The target is the endoribonuclease YoeB from Veillonellaceae.

Target sequence: MYKIEYTREFQKDYMKLKQYPSMVRKLKKLINGLYENPFYHAEKLEPKWKNRYSLRINIQHRLVYNVNIDEQKIKLLSCWTHYE

Starting nanobody, numbered sequentially along the chain: EVQLVESGGGVVQPGGSLRLSCAASGFILSDSRTYWYRQAAGIERELIASISVSGSTSYVKSVKGRFTISRDNSENTMYLQMNSLRAEDTGLYYCAKREVDLGSLPGFRVITYLYWGQGTLVTVSS

Computed backbone of the complex, before any changes:
């Protein structure tokens, strides 16, 4: 089973996201799914060598994370997508 | 509030059958993998079966072919059909789900734990 960690950037994003209960519920659902299969329905992001993936939280925001298969680790990178 | 309530336990003779239920409230059962565990007296709880979001099932060797896990999404309820029961199947049966704790994010590690029901007793004796 993967170990899941997060970055300070993810922490800052979560502090914004936690104000919205529906997004918290979706984020928890997505994180739960990462323990099963971190690649299921995920978009692999460029550049591919960084092994970063995204899953949609809603129309605006995505969960972005890195997967290290060899170490069985996942690092949550962001959950607040900034559109301009 | 998240709740899991097991039911359907009882006393049954070897070779008999029982159907256990796990009624869920406060969350949608099919949104995550859910589990059946059992605990015989004096030993730790053991995983016996699980069902994924998609409905894929998994069983430990000691129950494979005898037990069937299923889910009714309209009733938000999970089931365990137990056939060909043996004395060693005696114990408390629990359903469980994984809970993710994001509220205490110190240390940069996601904390998870299993959330349990109160259990339902199955006794297999002649």
């Amino acid at each position: 089973m993967y170990k899941i960690e997060y970055t300070r950037e993810f922490q800052k994003d979560y502090m914004k996201l936690k104000q919205y209960p529906s997004m918290v519920r979706k984020l928890k659902k997505l994180i739960n799914g990462l323990y099963e299969n971190p690649f299921y329905h995920a978009e692999k992001l460029e550049p591919k060598w960084k092994n970063r993936y995204s899953l949609r939280i809603n129309i605006q925001h995505r969960l972005v994370y890195n997967v290290n298969i060899d170490e069985q680790k996942i690092k949550l990178l962001s959950c607040w997508t900034h559109y301009e | 509030e998240v709740q899991l309530v097991e039911s359907g336990g009882g006393v049954v003779q070897p070779g008999g059958s029982l159907r256990l239920s796990c009624a869920a409230s406060g969350f949608i059962l099919s949104d995550s993998r859910t589990y059946w565990y059992r605990q015989a007296a004096g030993i730790e709880r053991e995983l016996i079966a699980s069902i994924s979001v998609s409905g894929s099932t998994s069983y430990v060797k000691s129950v494979k072919g005898r037990f069937t896990i299923s889910r009714d999404n309209s009733e938000n309820t999970m089931y365990l059909q137990m056939n060909s029961l043996r004395a060693e199947d005696t114990g408390l049966y629990y359903c469980a789900k994984r809970e993710v704790d994001l509220g205490s994010l110190p240390g940069f590690r996601v904390i998870t734990y299993l959330y349990w029901g109160q259990g339902t007793l199955v006794t297999v004796s002649s």

Every structure and binding effect described here is computed rather than measured.

Variant Leu105Ile, modelled against the target, shows essentially no change in affinity. In the parent, CDR3 Leu105 rests against target Tyr6 and Tyr14, with a backbone hydrogen bond to Tyr6. Isoleucine only grazes Tyr6, and binder Phe108 loses target Thr7, so these contacts seem to contribute little. Leucine stays.

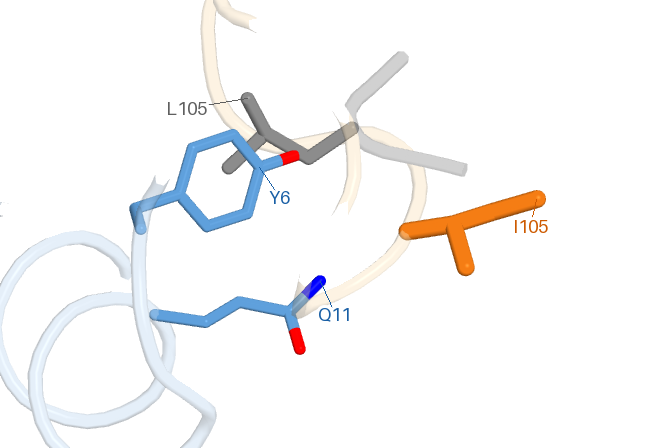
Leu105Ile near target Tyr6 and Gln11, with the parent laid onto the new pose; the old side chain is gray, the new one orange and target residues blue. The close-ups each come from a single predicted structure, whose polar contacts are dashed; the description keeps to bonds found in a majority of the models.

Introducing Leu105Phe is predicted to leave binding intact. Phenylalanine keeps the backbone hydrogen bond to target Tyr6 and the packing against Tyr6 and Tyr14. The larger ring finds no additional partner, and the parent is retained.

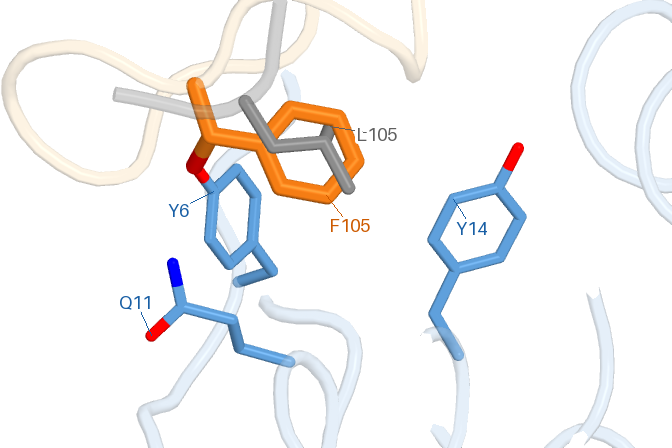
Leu105Phe with target Tyr6, Gln11 and Tyr14.

The Val100Asp variant loses predicted affinity. In the parent's CDR3, Val100 lies against target Ile31. The variant cannot be placed reliably, so its contacts are unknown, but a carboxylate would plausibly pay to shed water beside that hydrophobic side chain. Valine stays.

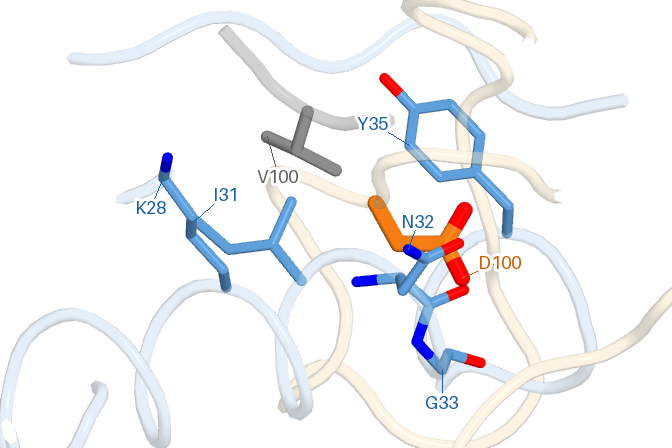
Val100Asp laid onto the parent's pose, with target Lys28, Ile31, Asn32 and Tyr35.

With Gly107Ser in place, computed binding is about the same as for the parent. CDR3 Gly107 only brushes target Tyr6, and serine makes no lasting contact, leaving its hydroxyl without a partner across the interface. The substitution is dropped.

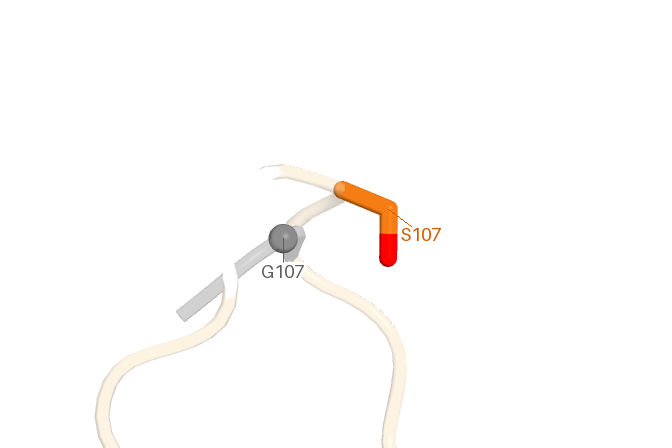
Gly107Ser, with no target residue close enough to draw.

Variant Leu105Val gives no appreciable change in predicted affinity. The shorter valine gives up leucine's contacts with target Tyr6 and Tyr14, and binder Phe108 again loses target Thr7. Leucine stays, though the position appears indifferent among the hydrophobic residues tried.

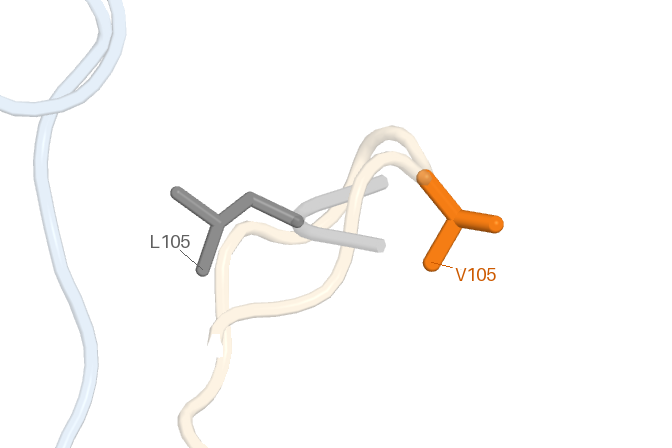
Leu105Val, with the parent laid onto the new pose and no target residue close enough to draw.

Introducing Arg109Met is expected to leave binding much as it is. CDR3 Arg109 sits near the like charge of target Lys3, whereas neutral methionine leans on target Glu5. Removing a possible repulsion brings no clear benefit, and the contacts do not show why. Arginine stays.

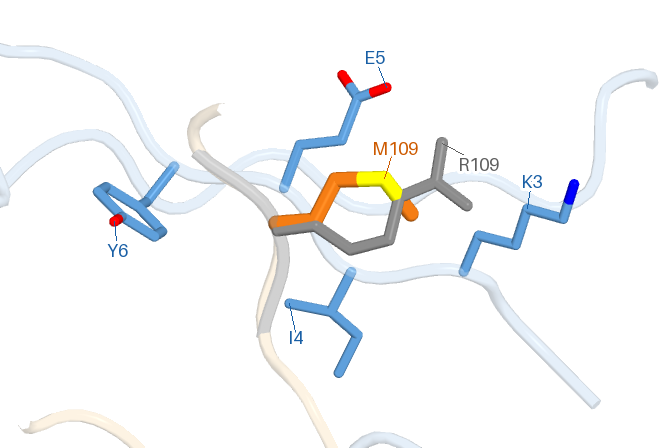
Arg109Met with target Lys3, Ile4, Glu5 and Tyr6.

The Arg98Ser variant keeps its modelled affinity. CDR3 Arg98 touches target Met1, Asn32 and Tyr35 and has a backbone hydrogen bond with Asn32, while serine scarcely reaches Asn32. Binder Asp31 gains a backbone hydrogen bond to that same asparagine, which may offset the loss. The parent is retained.

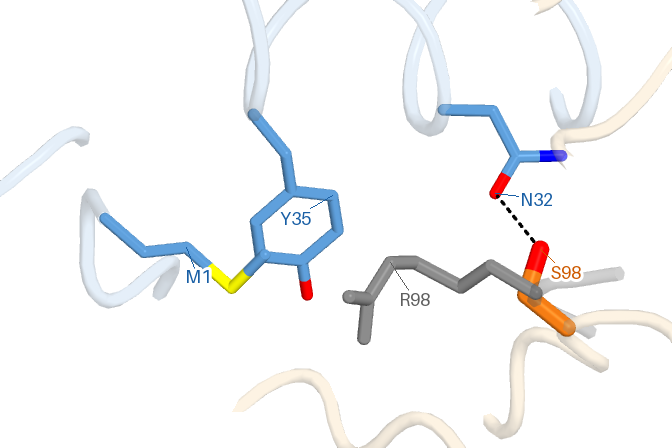
Arg98Ser with target Met1, Asn32 and Tyr35.

With Leu102Phe in place, predicted binding is stronger than for the parent. CDR3 Leu102 contacts target Tyr14, Leu27, Lys28 and Ile31; phenylalanine keeps Tyr14 and Ile31 and exchanges the others for Tyr6. Binder Gly103 gains a backbone hydrogen bond to target Tyr6, and binder Val100 shifts from target Ile31 to Lys28. An aromatic ring probably suits this tyrosine-lined patch better than a branched chain does. This variant becomes the parent.

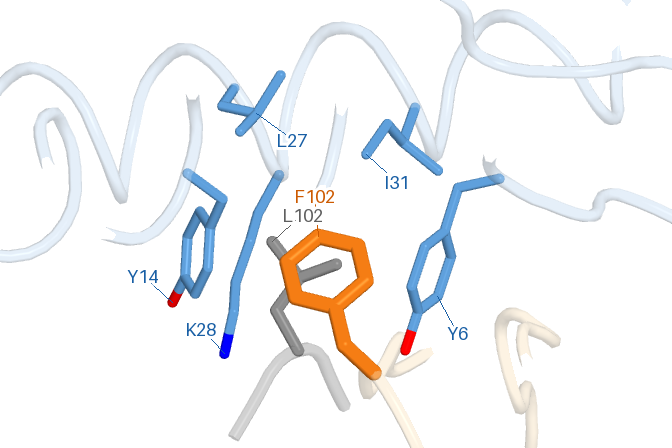
Leu102Phe with target Tyr6, Tyr14, Leu27, Lys28 and Ile31.

Variant Thr112Pro, modelled against the target, has about the parent's affinity. Both residues sit against target Tyr35 from CDR3, suggesting that the threonine hydroxyl is dispensable. Binder Arg98 picks up a backbone hydrogen bond to target Asn32 without evident benefit. Threonine stays.

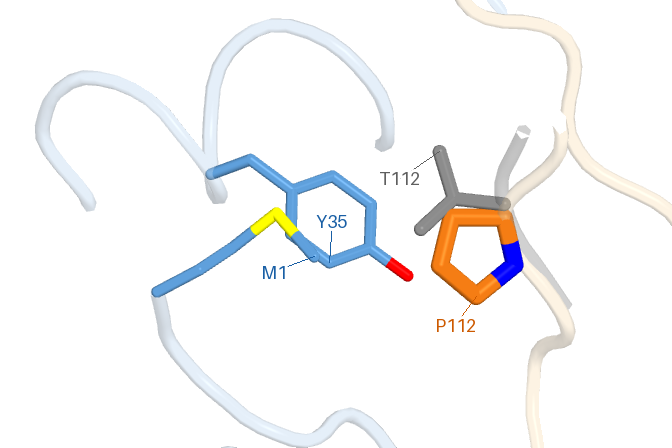
Thr112Pro with target Met1 and Tyr35.

Introducing Phe108Arg is predicted to raise binding. CDR3 Phe108 pairs backbone to backbone with target Tyr6 and lies along Tyr6, Thr7, Arg8 and Gln11. Arginine preserves all of this and adds a hydrogen bond to the Tyr6 backbone. Its long chain and polar tip apparently contribute enough to outweigh the nearby positive charge of target Arg8. The substitution is carried forward.

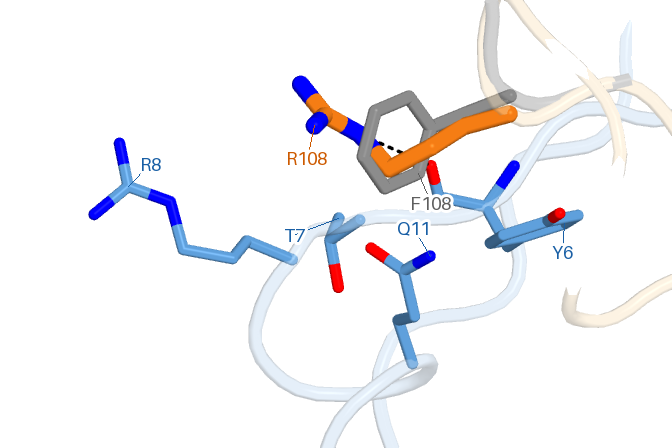
Phe108Arg with target Tyr6, Thr7, Arg8 and Gln11.

The Val100Asp variant of this parent loses a great deal of predicted affinity. Binder Val100 here contacts both target Lys28 and Ile31, and aspartate again yields no trustworthy pose. Although the lysine could offer a salt bridge, the site seems to prefer a nonpolar side chain. Valine stays.

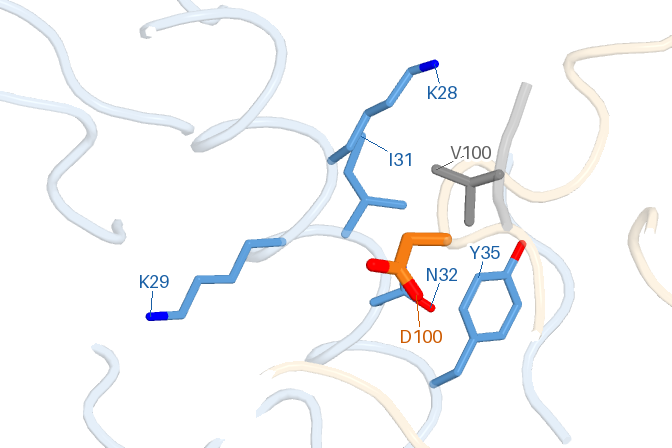
Val100Asp laid onto the parent's pose, with target Lys28, Lys29, Ile31, Asn32 and Tyr35.

With Val53Leu in place, computed binding is stronger than for the parent. In CDR2, Val53 hardly reaches target Glu36, while the longer leucine settles against both Asn32 and Glu36 on the target helix. That extra reach likely explains the gain, even as binder Arg108 stops packing against target Gln11. Leu53 joins the parent.

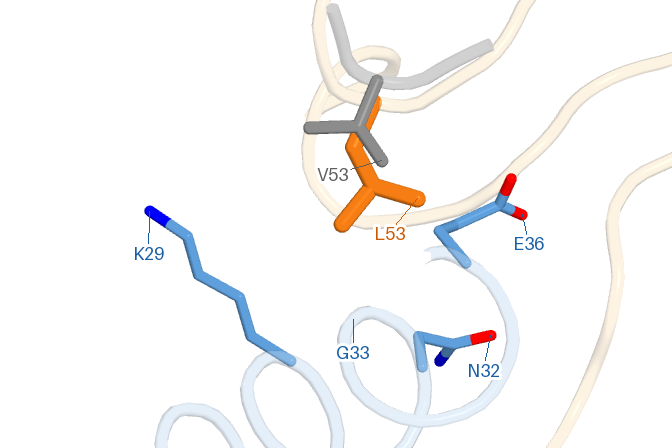
Val53Leu with target Lys29, Asn32, Gly33 and Glu36.

Variant Leu53Asp shows a large loss in predicted affinity. Leucine's contacts with target Asn32 and Glu36 disappear, and aspartate forms no stable replacement. The shorter, charged side chain probably both forfeits the packing and is repelled by Glu36. Leucine stays.

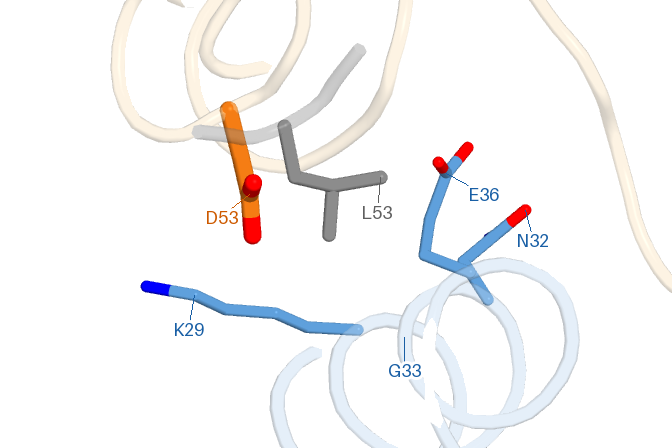
Leu53Asp with target Lys29, Asn32, Gly33 and Glu36.

Introducing Val110Ala is expected to lower binding sharply. CDR3 Val110 pairs its backbone with target Ile4 and packs against Ile4 and Tyr6. Alanine keeps both interactions with Ile4 but cannot reach Tyr6. Binder Arg98 also loses its hydrogen bond to the backbone of target Asn32, while binder Asp31 gains a backbone hydrogen bond to that residue. Pairing along this strand seems to need hydrophobic bulk beside it, and valine is retained.

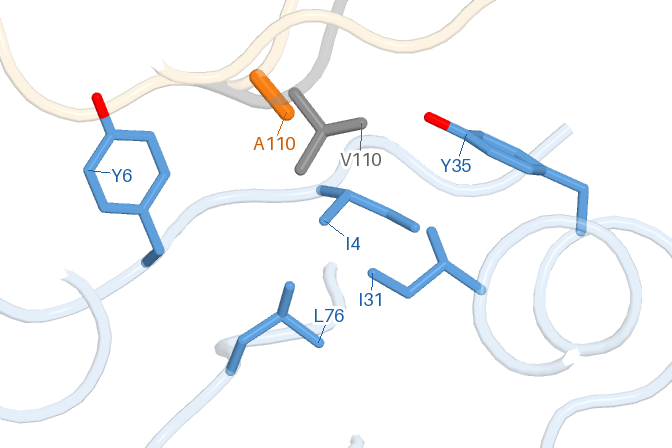
Val110Ala with target Ile4, Tyr6, Ile31, Tyr35 and Leu76.

The Ser32Thr variant keeps its computed affinity. Binder Ser32, in CDR1, touches target Asn32, and threonine adds a hydrogen bond to that contact. The new bond may merely replace one with water. Serine stays.

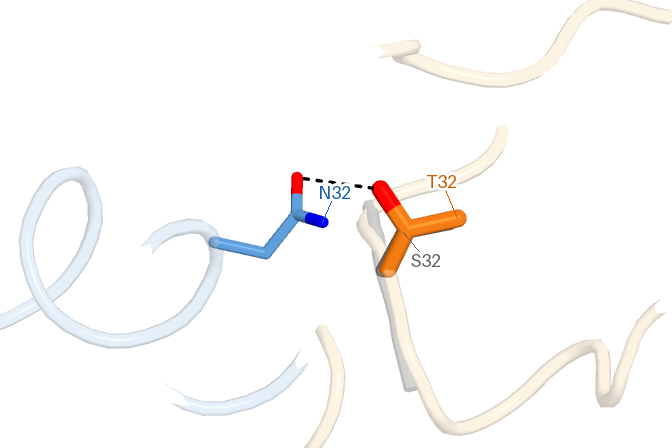
Binder Ser32Thr with target Asn32.

With Arg108Val in place, predicted binding is far weaker than for the parent. Binder Arg108 now lies against target Tyr6 and Arg8 and hydrogen-bonds to Gln11; valine retains only the backbone pairing with Tyr6. Binder Gly107 gains a backbone hydrogen bond to target Tyr6, but binder Val100 loses one to target Lys28. Valine is probably too short for the surface that phenylalanine and arginine both cover. Arginine stays.

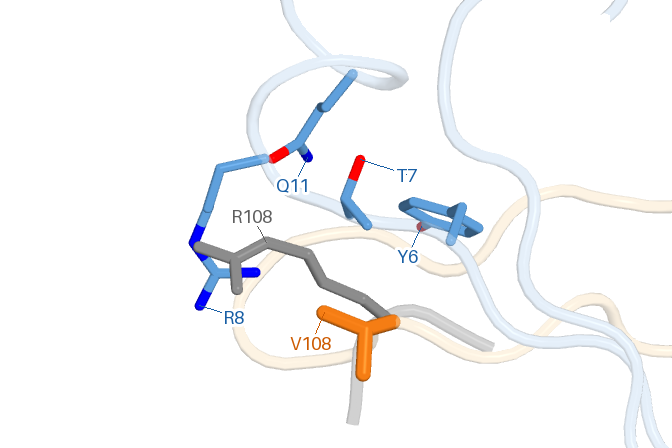
Arg108Val with target Tyr6, Thr7, Arg8 and Gln11.

Variant Ser52Thr leaves modelled affinity essentially unchanged. CDR2 Ser52 only skims target Glu36, whereas threonine packs against it and binder Leu53 gains a backbone hydrogen bond to it. In exchange, binder Arg33 loses its salt bridge with Glu36, and binder Ser32 leaves target Asn32. These changes may cancel, and the parent is retained.

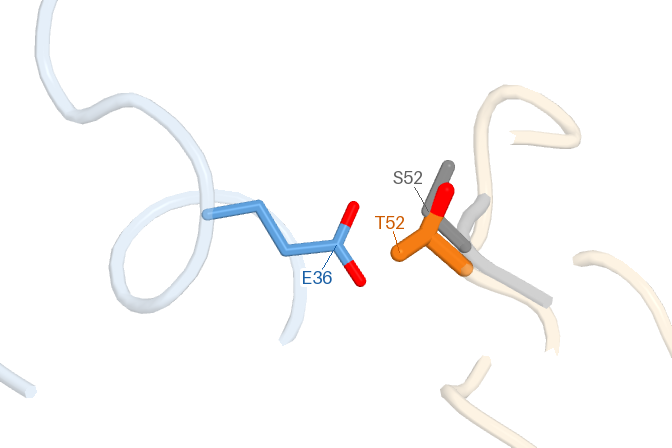
Ser52Thr with target Glu36.

The best design is Val53Leu + Leu102Phe + Phe108Arg, which has a confidently modelled interface and is predicted to bind far better than the starting nanobody.

Final sequence: EVQLVESGGGVVQPGGSLRLSCAASGFILSDSRTYWYRQAAGIERELIASISLSGSTSYVKSVKGRFTISRDNSENTMYLQMNSLRAEDTGLYYCAKREVDFGSLPGRRVITYLYWGQGTLVTVSS

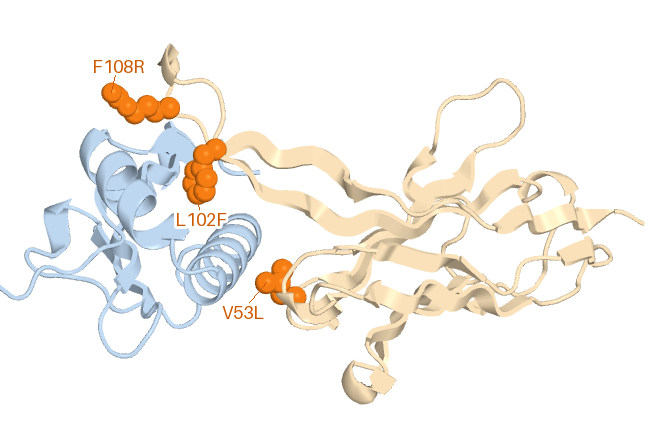
The final complex, with the target pale blue, the binder pale orange and the side chains of Val53Leu, Leu102Phe and Phe108Arg as orange spheres.

The predictions favor a binder whose CDR3 pairs with the target strand at Ile4 and Tyr6 and supports that pairing with side chains. Binder position 110 needs hydrophobic bulk such as valine's, and position 108 does best with arginine, which is long enough to pack and can also donate hydrogen bonds. An aromatic ring at binder position 102 fits among target Tyr6, Phe10, Tyr14 and Ile31.

Along the target helix, the models favor nonpolar binder residues: valine at 100, near target Lys28 and Ile31, and leucine at 53, reaching target Asn32 and Glu36. Salt bridges surround these contacts, joining binder Asp31 to target Lys29, binder Glu99 to target Lys28, and binder Arg33 and Arg98 to target Glu36, though their individual worth is not established.

Binder positions 32, 52, 98, 105, 107, 109 and 112 tolerate the substitutions tried without a predicted gain. The changes to avoid are aspartate at 53 or 100 and shortened side chains at 108 or 110, where computed affinity falls steeply even though the backbone pairing survives.